# A helical minibinder on the surface of a virion structural protein

The binder covers a patch of loops and short stretches of strand on its target, a virion structural protein. Much of this surface is alanine and threonine, with a leucine in one loop and acidic residues in two others. The binder has 84 residues and meets the patch with three helices.

Target sequence: MANVFKLATKANVGVTTVGIYTAPLATTTTIIGITLANISGSGINVAVGITRATADDVSILKNVPIPQGSSLEFMNGNKLVLEATDTLTATSDVSASLDVSVTLLEMT

Starting binder sequence: DSILIRYFRKHPKKPRRFAKKFRKDPEKGRRKFRRFLEVVREKGVFAGLSDAEREKIIRDMQKIFEKLSPKQQKEVVRILREVL

Structure prediction before any mutation:
């Protein structure tokens, strides 16, 4: 097994930061796309980050507004690569307000 | 060997980066190492291991981190015992 395409999802993300996807041991993962959908009745502000074992944690999005009834798809042209145990995270400023979908490729 | 030990041996840059962080910023090094081990535990890597198998992991980790100071080696062992 060398390469596997997967979809990772997390529904109803709220004010507590959650892990969306953690790269397994012995795996390098390329993140292909991230979709952030506002499922609430209000505008929300969202954050997306990566927690890393042997490097500093980083923000990918911080305090980014998503209007009611809208979603955000983003990749900024650069490929995002997770090493083993790196975790993609998400947070919203409104409880149970954000659905996250991540398309990725695992290489073992 | 356990999956974790095989991983560190196959990817020696990983433990070297942990060791560098322990030396440069010990508090952050401890936090990062603990968080890494907790992620590994959550993936089930340590499930079903005997006490002897857990102690072998600790001994193998001591060898992997043998160039850290004695104080930092004790901290590595402490973290391993708390997470495993």
């Amino acid at each position: 097994m060398a390469n596997v395409f997967k979809l990772a999802t997390k529904a109803n993300v709220g004010v507590t930061t959650v892990g969306i996807y953690t790269a397994p041991l012995a795996t390098t993962t390329t993140i292909i796309g991230i979709t952030l959908a506002n499922i609430s009745g209000s505008g929300i502000n969202v954050a997306v980050g990566i927690t890393r074992a042997t490097a500093d944690d980083v923000s990918i999005l911080k305090n980014v507004p998503i209007p009611q009834g809208s979603s955000l798809e983003f990749m900024n042209g650069n490929k995002l690569v997770l090493e083993a145990t790196d975790t993609l995270t998400a947070t919203s400023d409104v409880s149970a307000s954000l659905d996250v979908s991540v398309t990725l490729l695992e290489m073992t | 060997d356990s999956i974790l030990i095989r991983y560190f041996r196959k990817h020696p840059k990983k433990p070297r980066r942990f060791a560098k962080k322990f030396r440069k910023d010990p508090e952050k090094g401890r936090r990062k190492f603990r968080r890494f081990l907790e992620v590994v535990r959550e993936k089930g890597v340590f499930a079903g291991l005997s006490d002897a198998e857990r102690e072998k992991i600790i001994r193998d980790m001591q060898k992997i981190f043998e160039k850290l100071s004695p104080k930092q080696q004790k901290e590595v062992v402490r973290i391993l015992r708390e997470v495993l």

All structures and effects on binding described here are computed predictions, not laboratory measurements.

At the start, Y7 on binder helix 1 rests against target L25, A26 and A84. Helix 2 covers target A53 and T54 and pairs with E83. Helix 3 runs from target D56 and D57, past T85, to T22. Each step mutates the binder that is the running best.

## The charged rim and the leucine loop

Step 1 combines K21R and K32Y, and the variant ranks far worse than the start. Binder K21 only grazes target D56, but K32 forms a salt bridge with target D57 and hydrogen bonds to the backbone of R52 and A55. The variant has no reliable pose. Losing that salt bridge is a plausible cause, though neither mutation is tested alone.

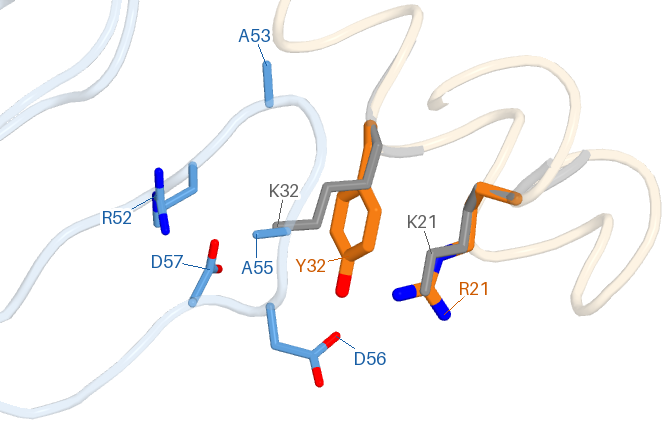
K32Y and K21R are laid onto the earlier pose near target R52, A55, D56 and D57, with old side chains gray, new ones orange and target residues blue. Only one of the repeated predictions is pictured each time, with dashes for its possible hydrogen bonds; the description keeps to bonds found in a majority of the models.

Step 2, I3E with K14R, gives a better predicted binder, which becomes the running best. Binder E3 lies against target L25, which isoleucine hardly reached. R14 keeps the lysine's bonds to target E83 and the A84 backbone, trades packing on T54 for E83, and adds a hydrogen bond to T85. Binder R35 loses its contact with target T51. Either mutation could account for the gain.

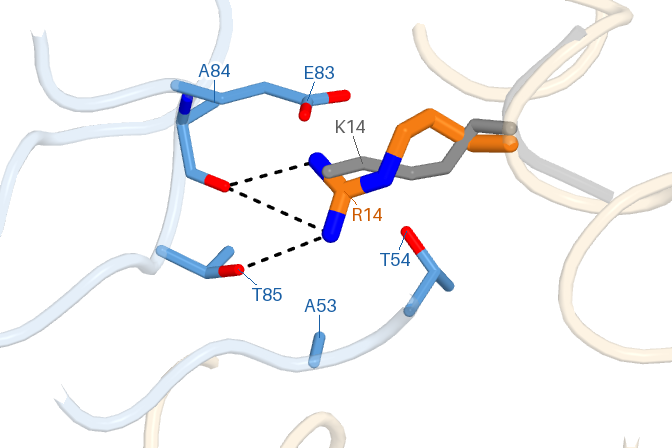
K14R is shown with target T54, E83, A84 and T85.

Step 3, Y7I, makes the design far less likely to bind, by the model. The tyrosine spans target L25, A26 and A84, and with isoleucine the binder cannot be placed confidently. A shorter, branched side chain probably cannot bridge the two loops.

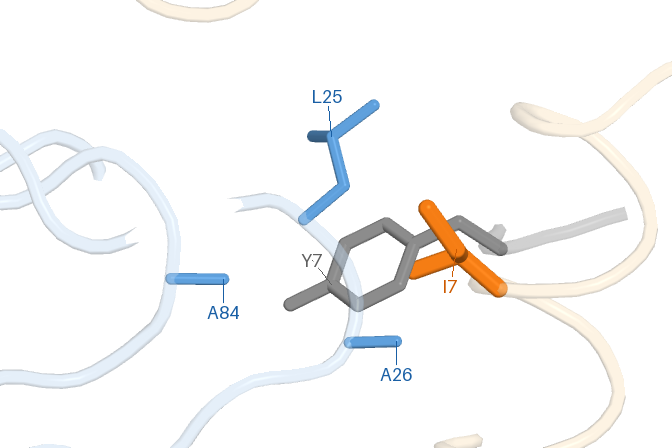
Y7I is shown with target L25, A26 and A84.

Step 4 pairs L4W with F36L and ranks far worse. Binder L4 only brushes target L25, while F36 covers target A53 and T85. No dependable complex emerges, so crowding by tryptophan and loss of the phenyl ring both remain possible explanations.

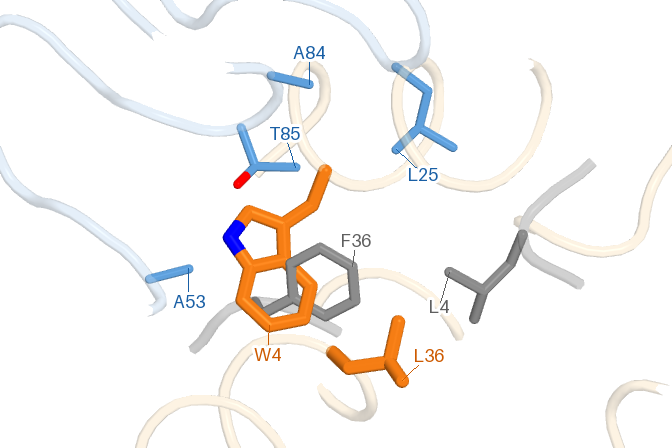
F36L and L4W are overlaid on the earlier pose beside target L25, A53, A84 and T85.

Step 5, K21L, is predicted to stabilize the complex and is carried forward. The lysine skims target T54 and D56, the leucine makes no consistent contact, and binder R14 loses its packing against target E83. The contacts do not explain the gain, although leucine generally suits a helix.

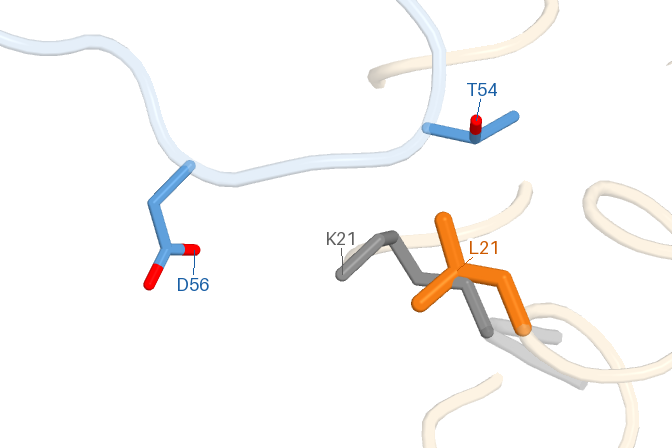
K21L is shown with target T54 and D56.

Step 6, Y7M, yields a much poorer predicted binder. Its placement is uncertain, so nothing can be said of methionine's contacts with target L25, A26 and A84. Since isoleucine fares similarly, hydrophobic character alone seems an inadequate substitute for the broad tyrosine ring.

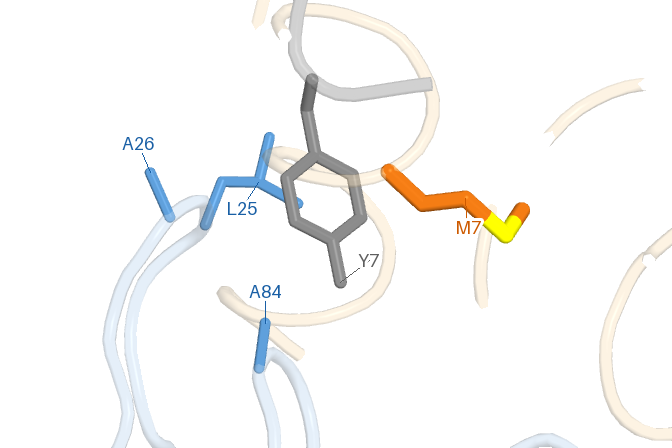
Y7M is overlaid on the earlier pose beside target L25, A26 and A84.

## The start of helix 1 and the basic face of helix 3

With E3W and R35K, step 7 ranks far worse. In the running best, E3 touches target L25 and R35 pairs with target D57, but the variant finds no convincing pose. Lysine preserves the charge, so the cost may lie in its shorter reach or in the bulky tryptophan.

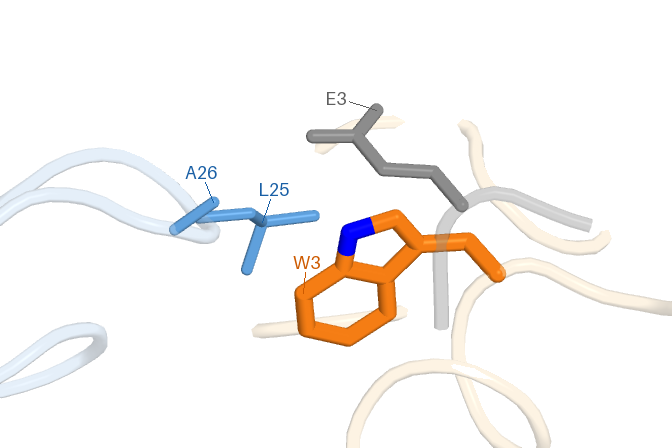
E3W is shown with target L25 and A26.

Step 8, K32Q with R35E, is predicted to destabilize the complex severely. Both original residues form salt bridges with target D57. The variant cannot be positioned reliably, and removing one positive charge while reversing the other probably turns attraction into repulsion.

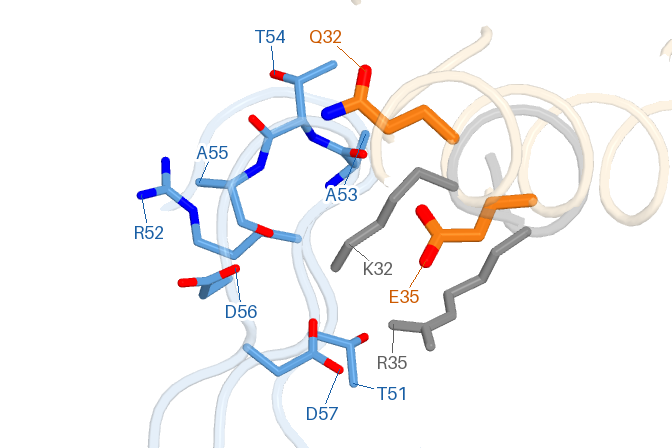
K32Q and R35E are overlaid on the earlier pose along target T51 to D57.

Step 9 makes E3N, and by the model binding becomes far less likely. Glutamate lies against target L25, whereas the asparagine variant has no trustworthy pose. Asparagine is shorter and less suited to helices, which may matter, but that contact hardly explains so large a drop.

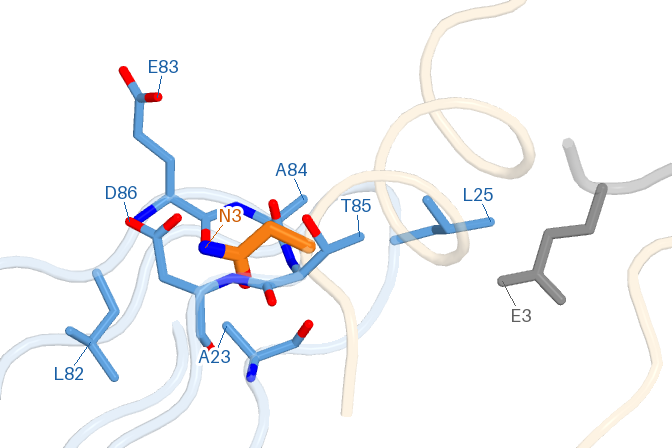
E3N is overlaid on the earlier pose with target A23, L25 and L82 to D86.

## Around the leucine loop and along helix 2

Step 10, K43Q, ranks better and becomes the running best. Lysine leans on target T22, while glutamine hydrogen bonds to the backbone of target A23 and L25 and sits against P24. Its amide can both donate and accept hydrogen bonds, which likely suits exposed loop backbone. Binder L4 also gains contact with target L25, and binder R14 with target T54 and D86.

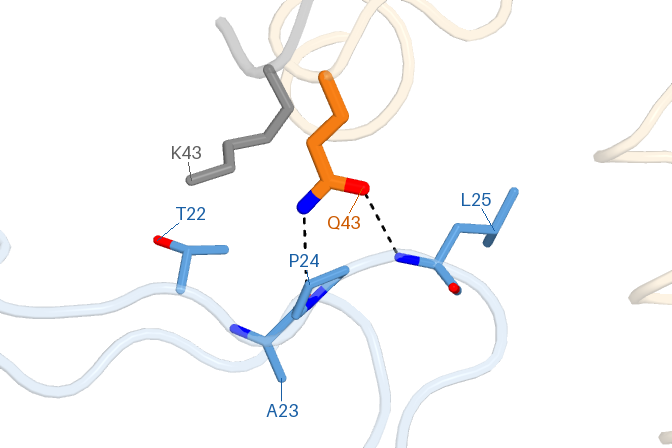
K43Q is shown with target T22, A23, P24 and L25.

Step 11 combines R17A and V45A and ranks about the same, so neither is kept. Binder A17 still touches target T54, but loses both the salt bridge to E83 and an unfavorable approach to the positive R52. Binder positions 4 and 45 lose target L25, and R14 loses its bonds to target T54 and D86. Meanwhile, binder L21 reaches target T54 and binder R35 bonds to target T87. Gains and losses may cancel.

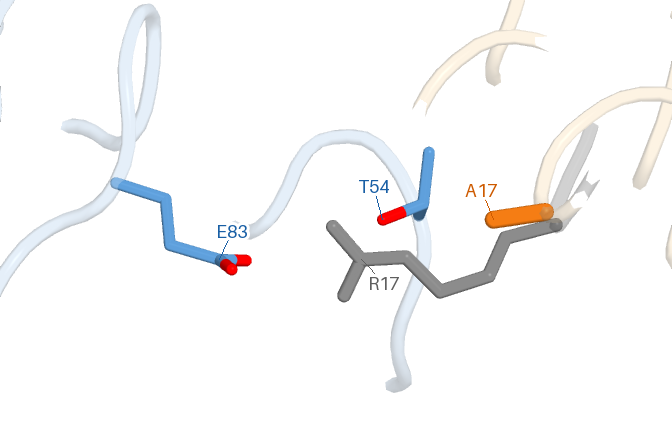
R17A is shown with target T54 and E83.

Step 12, L4F with Y7V, produces a far poorer predicted binder. Valine retains target L25 and A26 but misses A84, and phenylalanine scarcely meets L25. Binder E3 also loses target L25, and binder R14 loses target T54. This fits the idea that tyrosine bridges two loops, although L4F may share the blame.

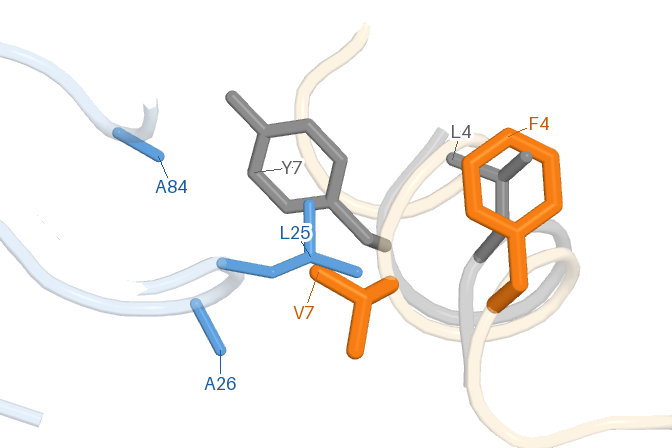
Y7V and L4F are shown with target L25, A26 and A84.

## The target's T51 to D57 segment

Step 13 introduces E3M and K32I and ranks far worse. Isoleucine cannot reproduce the lysine's salt bridge to target D57 or its hydrogen bonds to the loop backbone. That is a likely cause, but the pose is unresolved and the change beside target L25 may contribute.

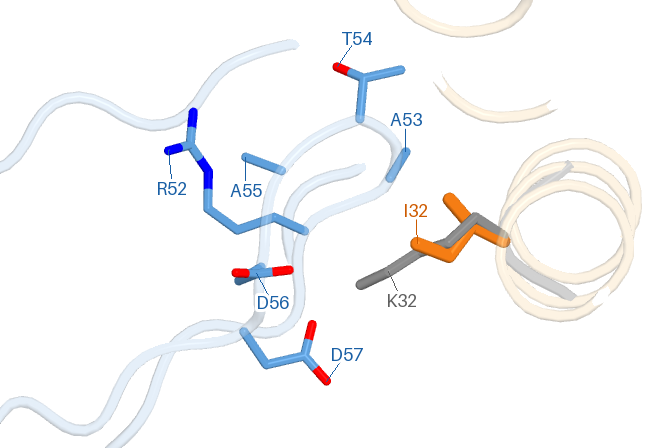
K32I is overlaid on the earlier pose along target R52 to D57.

Step 14, R14M with R17A, is more likely to bind, by the model, and both mutations are kept. Binder M14 settles against target A53, while binder A17 and L21 touch target T54. The salt bridges to target E83 and D86 disappear, as does the like charge near R52, and binder K32 and F36 lose contact with target A53. Nonpolar side chains may suit these small, methyl-bearing residues better than arginines do. Neither mutation is isolated, so the credit belongs to the pair.

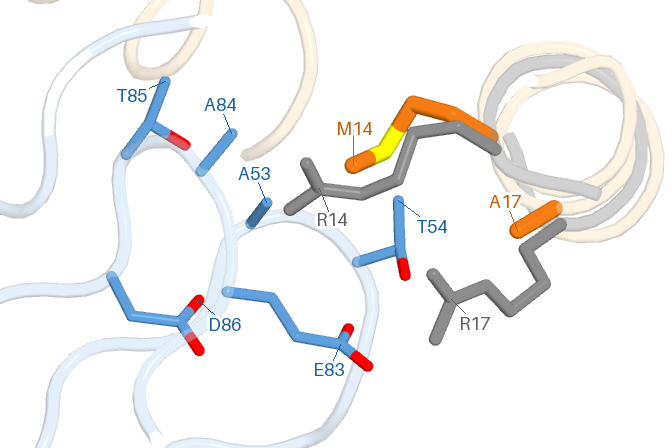
R14M and R17A are shown with target A53, T54 and E83 to D86.

Step 15, R35D, is predicted to destabilize the complex greatly. In the running best, the arginine lies on target T51 and hydrogen bonds to T87 and the T85 backbone. Aspartate holds no lasting contact, and binder V45 loses target L25. The new side chain is probably too short, and its charge is ill suited to the acidic surroundings.

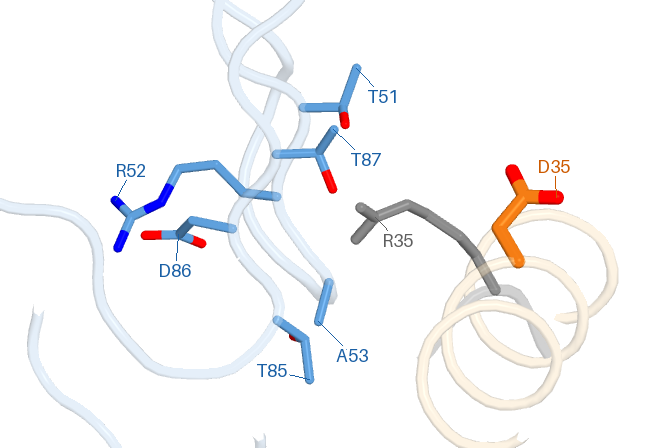
R35D is shown with target T51 to A53 and T85 to T87.

Step 16, R35F, ranks far worse. The ring packs against target T51, R52 and A53, binder K32 and F36 regain target A53, and binder M14 shifts to target T54. However, the hydrogen bonds to target T85 and T87 are gone, and the added packing apparently cannot replace them.

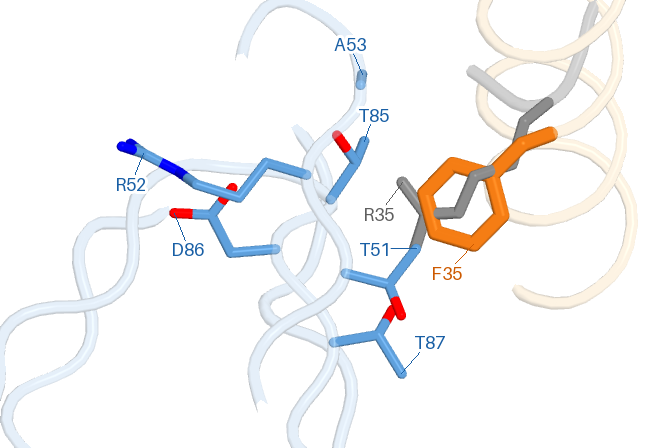
R35F is shown with target T51 to A53 and T85 to T87.

## The whole interface

The best design comes from step 14. It carries I3E, K14M, R17A, K21L and K43Q relative to the start, and it is a far better predicted binder.

Final binder sequence: DSELIRYFRKHPKMPRAFAKLFRKDPEKGRRKFRRFLEVVREQGVFAGLSDAEREKIIRDMQKIFEKLSPKQQKEVVRILREVL

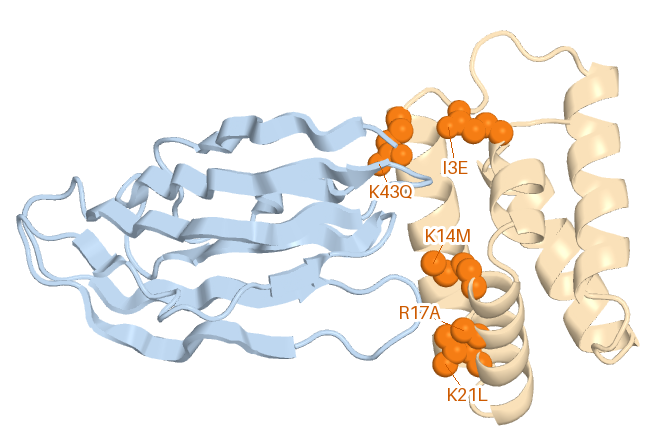
The final complex is shown with the target pale blue, the binder pale orange and side chains that differ from the start as orange spheres.

The predictions favor a binder that surrounds target L25. Binder Y7 links that loop to target A84, with support around the leucine from binder E3, L4, F36, V40 and V45, while glutamine at position 43 bonds to the loop's backbone. Over target A53 and T54, they favor a nonpolar face made of binder M14, A17, F18 and L21. On helix 3, binder F36 and V39 cover target T85, and long basic side chains supply the polar contacts: K28 and K32 pair with target D56 and D57, and R35 bonds to target T85 and T87.

The changes to avoid, by the model, are aliphatic replacements for Y7, asparagine at position 3, and aspartate or phenylalanine at position 35. Replacing K32 or F36, or putting a large ring at position 3 or 4, also looks risky, though that evidence comes only from paired mutations.